# Side-chain swaps in a nanobody against an HMA domain

The target, an HMA domain-containing protein from Flavobacterium: MKQTNPQILVFKTDITELCSNCEVAKKLNTHPLINEWSIDTEDKDNILRIVTTNIVPQQIIQLVTESGHYCSEL

The starting nanobody: QVQLQESGGGLVQAGGSLRLSCAASGSTSGIYRMGWYRQAPGKEREFVATITNDGSTLYADSVKGRFTISRDNAKNTVYLQMNSLKPEDTAVYYCAVFYLASESEFRSTSYWGQGTQVTVSS

A model of the two together, with the target as the first chain:
């Protein structure tokens, strides 16, 4: 039996402000396949780290770009 | 830190019903979403249902119309009512809570139960 390990995805973004009510945070909090996320705005690349059950990186990129932010996979 | 206690699994015949419960205790004020996930032998863990603080629900297509997620806010307890069970629903069901710690840096965390076995015989 294959054990399920969480998938970790990492992205460069232009998200510079942390906001619990902002559109990007709301989308990250409500997506059923996103288990954990963090944004390190002290990194020059504003690193978004996603722990996911089973999601392809393009779904994250679409979510973030639809919120008005740049996002590319690292 | 959050502790989870799952209950309600078991063996049931196809067409039957089960109700799963998951009680969250500890530092629960940061929980923004609770949910159920399942893993059948040889398969990846899959999403079943989630419920947010405001009561919004989301279901996997495979369980829509048969499963209902609900919560008791006073007890920080999430339930999964499973009706019209099929052998394909056989799996270990995991409760998950999703926690937002907003005080240091913007990040969410998840806590997972140990899982409860649901077996649906034909």

The site spans the target's helical residues Leu28 to Thr30, the loop around Pro32, the strand from Asn35 to Ile39 and nearby loops. The binder's CDR3 runs along the strand, while CDR1, CDR2 and framework residues gather around Asn29 to Ile34. Numbering is sequential along each chain, not by an antibody scheme.

Every structure and outcome here is predicted, and none comes from measurement. Each mutant is built on and compared with the incumbent, the best design so far.

## Thr52Leu

Does Thr52Leu reduce binding to the target?

No, it increases predicted binding and is kept. In CDR2, threonine only grazes the target's Thr30, whereas leucine rests against it. The longer nonpolar side chain probably closes a gap.

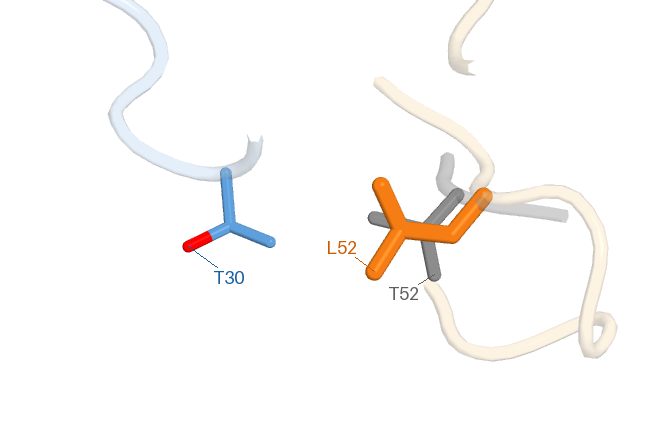
Thr52Leu beside the target's Thr30, with the old side chain gray, the new one orange and target residues blue. Throughout, dashed lines are the polar contacts of just the one model drawn; a bond that most other predictions lack is treated as absent in the text.

## Leu58Met and Phe98Leu

What is the net effect of Leu58Met with Phe98Leu?

A large gain in predicted binding, and both are carried forward. CDR2 position 58 stays against the target's Pro32, while CDR3 position 98 shifts from Asn35 to Asn29. The binder's Tyr32 also gains the target's Thr30, and its Leu100 gains Asn29. A closer fit against the helix seems likely, though neither swap can be credited alone.

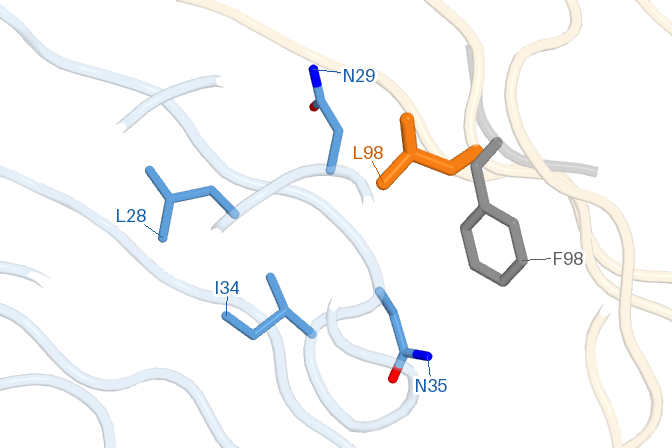
Phe98Leu with the target's Leu28, Asn29, Ile34 and Asn35.

## Ser108Asn

What does Ser108Asn do to affinity?

It lowers predicted affinity sharply, leaving no reliable model of the complex. In CDR3, serine nestles against the target's Trp37 and hydrogen-bonds to it through both backbone and side chain. Asparagine is also polar, but may be too large for this close pairing.

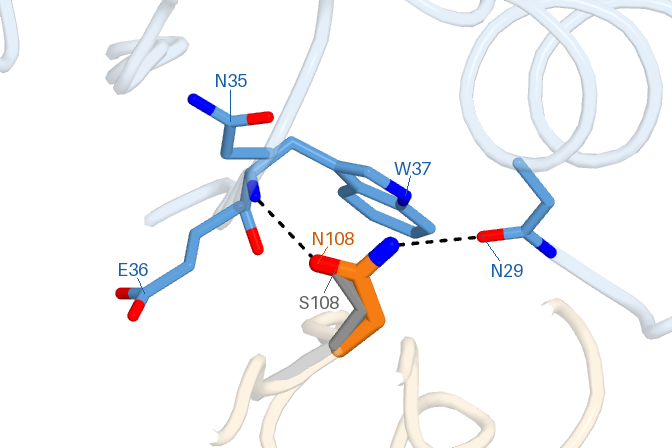
Ser108Asn with the target's Asn35, Glu36 and Trp37.

## Phe106Arg and Ser110Arg

Do Phe106Arg and Ser110Arg together reduce binding?

Yes, predicted binding falls steeply, and the binder's placement becomes uncertain. In the incumbent's CDR3, Phe106 lies against the target's Glu17, Leu18 and Ile39, and Ser110 hydrogen-bonds to Glu36. Despite the nearby glutamates, a long, charged arginine may fit poorly at either position.

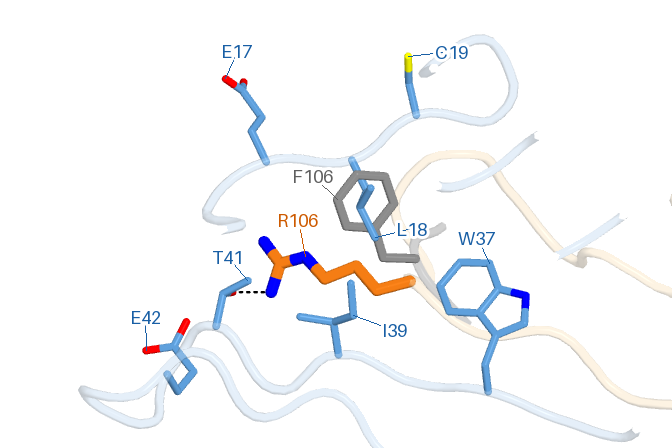
Phe106Arg with the target's Glu17, Leu18 and Ile39.

## Tyr32His and Thr109Val

What is the net effect of Tyr32His with Thr109Val?

A net loss in predicted binding. In CDR1, tyrosine covers the target's Asn29 and Thr30, but the smaller histidine reaches only Asn29. CDR3 position 109 just brushes Glu36 either way, so reduced helix coverage is the likelier cause.

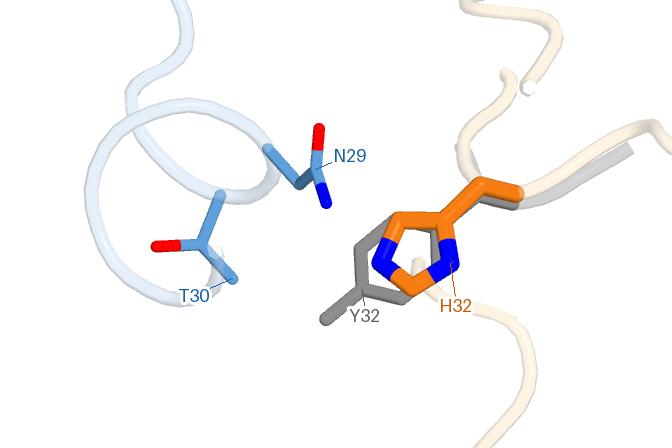
Tyr32His with the target's Asn29 and Thr30.

## Leu52Asn and Met58Leu

What do Leu52Asn and Met58Leu do to affinity?

They lower predicted affinity. Both positions keep their target partners, Thr30 and Pro32, but the binder's Ser110 loses its packing with Glu36, and its Trp112 leaves Asn35. Polar asparagine may suit Thr30 less than leucine does, or the reversion at 58 may shift the binder.

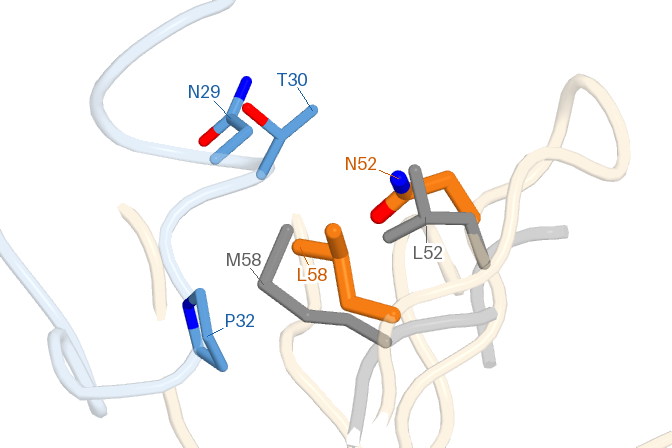
Leu52Asn and Met58Leu with the target's Asn29, Thr30 and Pro32.

## Ala101Pro and Glu105Pro

Do Ala101Pro and Glu105Pro together reduce binding?

No, they increase predicted binding, and this mutant becomes the incumbent. Glu105 only skims the target's Trp37, whereas Pro105 settles against Leu18 and Cys19, suitable partners for a nonpolar ring. Position 101 has no lasting contact before or after. Either proline might also help by stiffening CDR3.

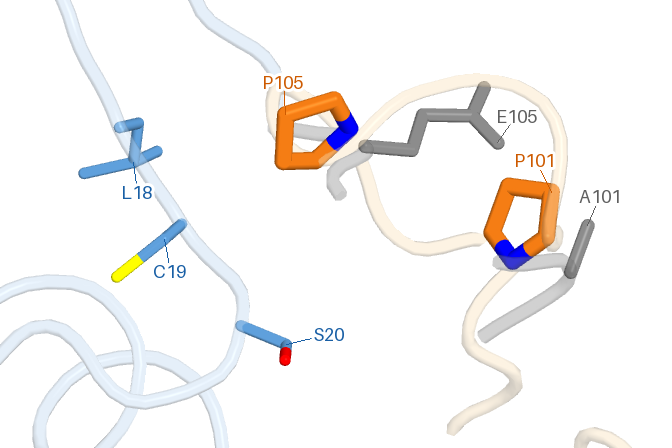
Ala101Pro and Glu105Pro with the target's Leu18, Cys19 and Ser20.

## Pro105Ile and Ser110Tyr

What is the net effect of Pro105Ile with Ser110Tyr?

A large loss in predicted binding. Isoleucine preserves contact with the target's Leu18 and Cys19. Tyrosine lies against Asn35 and Glu36 and keeps the backbone hydrogen bond to Glu36, but loses serine's side-chain bond. The binder's Arg33 gains packing with Pro32, while its Arg45, Phe106 and Trp112 lose Asn54, Thr16 and Asn35, respectively. Bulk at 110 may be displacing the binder.

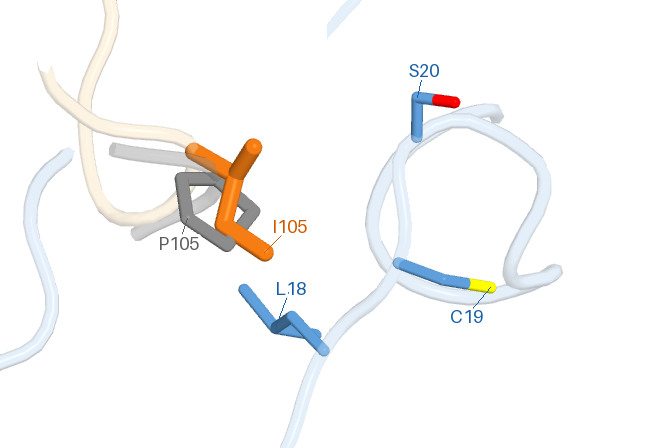
Pro105Ile with the target's Leu18, Cys19 and Ser20.

## Tyr32Phe and Ser108Leu

What do Tyr32Phe and Ser108Leu do to affinity?

They greatly lower predicted affinity, and no dependable arrangement emerges. Phenylalanine retains the ring that meets the target's Asn29 and Thr30, dropping only a hydroxyl. Leucine adds bulk beside Trp37 and cannot form serine's side-chain hydrogen bonds, making it the stronger suspect.

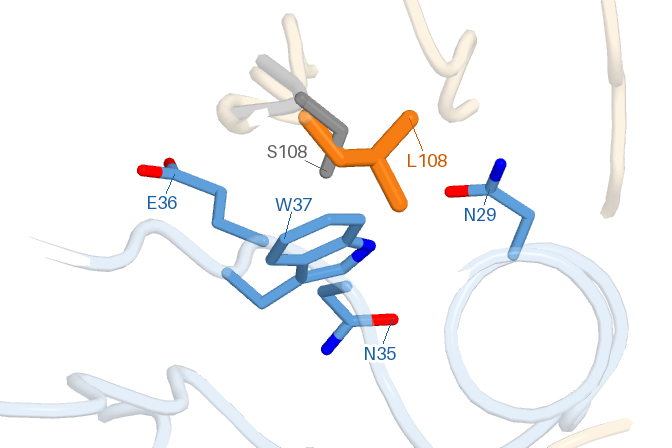
Ser108Leu with the target's Asn35, Glu36 and Trp37.

## Phe106His and Arg107Val

Do Phe106His and Arg107Val together reduce binding?

Yes, they reduce predicted binding. Phenylalanine now spans the target's Thr16, Glu17, Leu18, Ile39 and Thr41. The smaller, more polar histidine retains only Leu18 and the backbone bond to Ile39. Valine merely brushes Trp37 and Ser38, where arginine lies firmly against Ser38. Either loss of packing could be responsible.

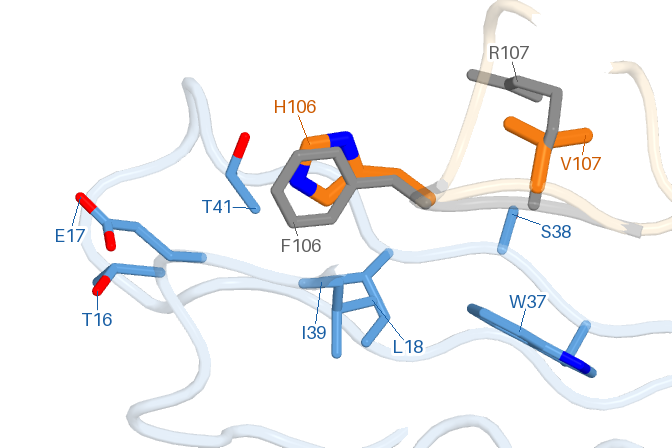
Phe106His and Arg107Val with the target's Thr16 to Leu18 and Trp37 to Ile39.

## Ser108Thr and Ser110Arg

What is the net effect of Ser108Thr with Ser110Arg?

A severe loss in predicted binding, with no trustworthy placement. The serines hydrogen-bond to the target's Trp37 and Glu36. Threonine keeps a hydroxyl but adds a methyl that may crowd the strand. Arg110 could also account for the result, so threonine's own effect is unknown.

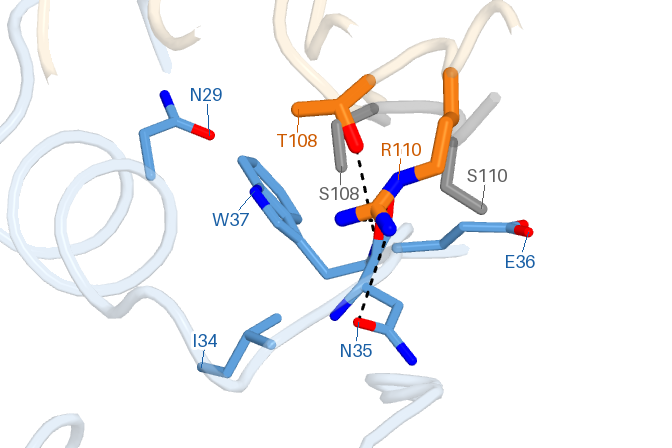
Ser108Thr and Ser110Arg with the target's Asn35, Glu36 and Trp37.

## Leu98Ala

What does Leu98Ala do to affinity?

It lowers predicted affinity drastically, and the complex cannot be modelled with confidence. Leucine presses against the target's Asn29, and alanine probably leaves a hollow there. Trimming back the original phenylalanine evidently has a limit.

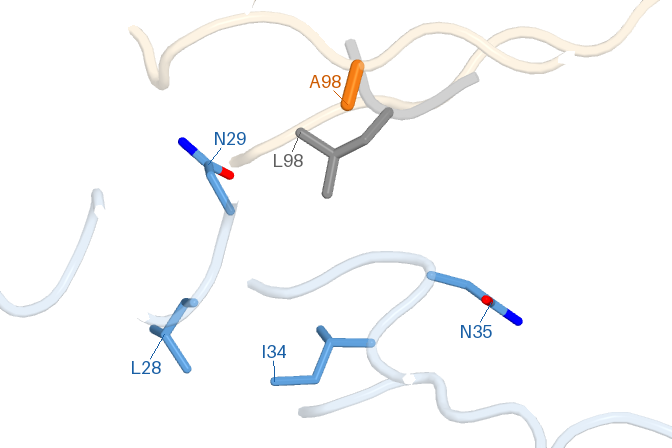
Leu98Ala with the target's Leu28, Asn29, Ile34 and Asn35.

## Arg33Met

Does Arg33Met reduce binding?

Yes, predicted binding drops steeply, without a convincing bound structure. This CDR1 arginine hydrogen-bonds to the target's backbone at Asn29, His31 and Ile34. Methionine has length but no hydrogen-bond donors in its side chain, suggesting that arginine's polar tip is an anchor.

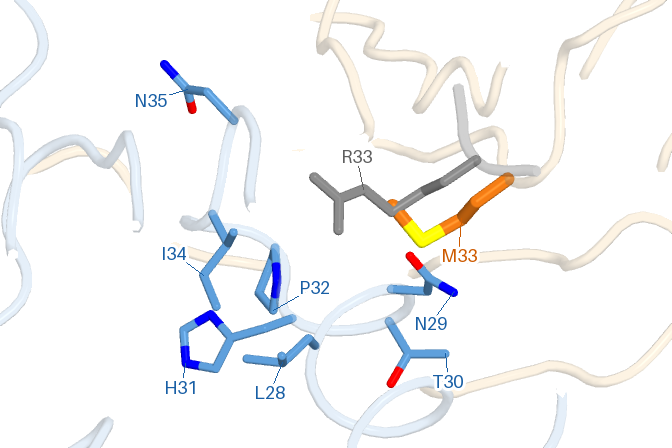
Arg33Met with the target's Asn29, His31 and Ile34.

## Arg33Ser and Leu98Met

What is the net effect of Arg33Ser with Leu98Met?

A large loss in predicted binding, with the binder's position unresolved. Serine can donate a hydrogen bond but is probably too short to bridge the target's Asn29, His31 and Ile34. Since losing this arginine alone is so costly, little can be inferred about methionine replacing leucine beside Asn29.

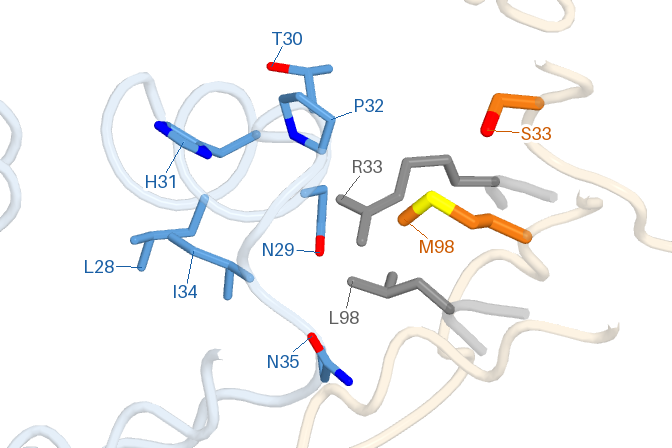
Arg33Ser and Leu98Met with the target's Asn29, His31 and Ile34.

## Pro105Met

What does Pro105Met do to affinity?

It leaves predicted affinity about unchanged, and the incumbent keeps proline. Methionine meets the same target residues, Leu18 and Cys19, suggesting that nonpolar contact matters more here than proline's rigidity.

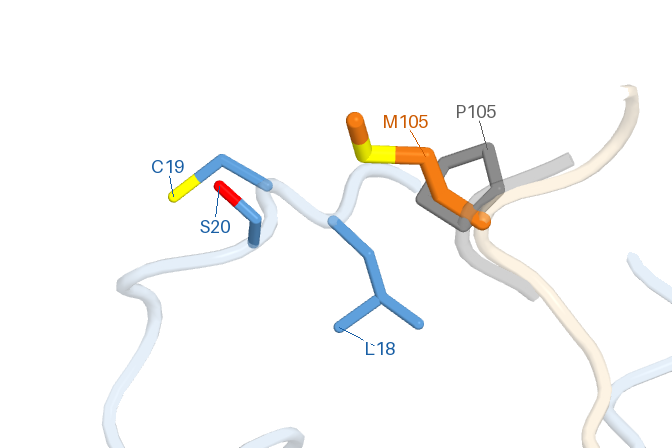
Pro105Met with the target's Leu18, Cys19 and Ser20.

## Phe106Trp and Arg107Asn

Do Phe106Trp and Arg107Asn together reduce binding?

Yes, they reduce predicted binding. Tryptophan keeps the target's Leu18 and the backbone bond to Ile39, but trades phenylalanine's other packing for Trp37. Asparagine still meets Ser38. The binder's Ser110 gains Asn35, but its Pro105 leaves Leu18 and Cys19, so the larger ring may be pushing the loop aside.

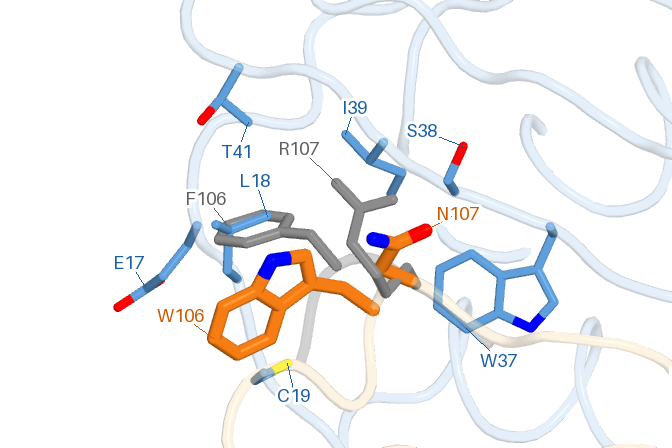
Phe106Trp and Arg107Asn with the target's Leu18, Trp37, Ser38 and Ile39.

## Leu100Pro and Thr109Ser

What is the net effect of Leu100Pro with Thr109Ser?

A large loss in predicted binding. Proline nearly gives up leucine's contact with the target's Asn29, while position 109 still only grazes Glu36. The binder's Tyr32 trades packing on Thr30 for a hydrogen bond, Met58 gains Thr30 and Pro101 gains Trp37, but Arg45 loses Asn54 and Pro105 loses Leu18. Such scattered changes suggest that proline reshapes CDR3 and shifts the binder.

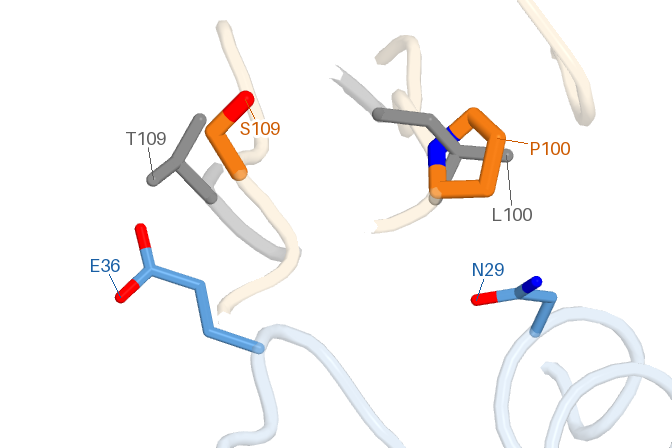
Leu100Pro and Thr109Ser with the target's Asn29 and Glu36.

## What this target wants from a binder

The best design carries Thr52Leu, Leu58Met, Phe98Leu, Ala101Pro and Glu105Pro. It has a confidently modelled interface and is predicted to bind far better than the start.

Its sequence: QVQLQESGGGLVQAGGSLRLSCAASGSTSGIYRMGWYRQAPGKEREFVATILNDGSTMYADSVKGRFTISRDNAKNTVYLQMNSLKPEDTAVYYCAVLYLPSESPFRSTSYWGQGTQVTVSS

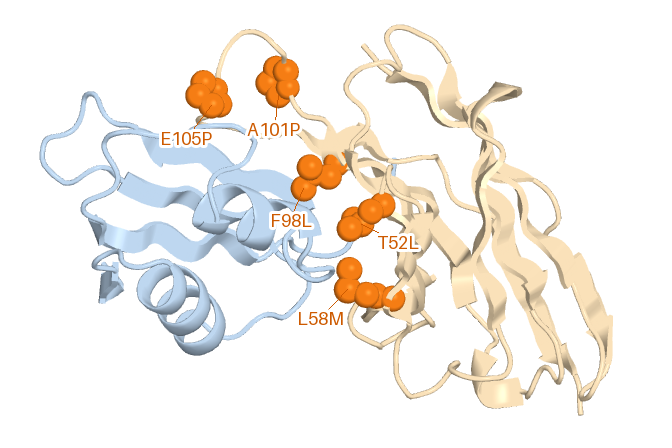
The final complex, with the target pale blue, the binder pale orange and side chains that differ from the start as orange spheres.

The predictions favor two polar anchors on the binder: Arg33, reaching the target's backbone at Asn29, His31 and Ile34, and a CDR3 paired with the target's strand, with small serines at 108 and 110 bonding to Trp37 and Glu36.

Around these, they favor well-fitted packing. The binder's Tyr32, Leu52, Leu98 and Leu100 cover the target's Asn29 and Thr30, and its Met58 and framework Phe47 meet Pro32. Proline or methionine at 105 suits Leu18 and Cys19, phenylalanine at 106 fits between Leu18 and Ile39, and Arg107 lies along Ser38.

The clearest things to avoid are replacing Arg33, enlarging Ser108 and shrinking Leu98 to alanine. Bulk at 110, histidine at 32, proline at 100 and other residues at 106 also look unfavorable, though each is seen only alongside another swap.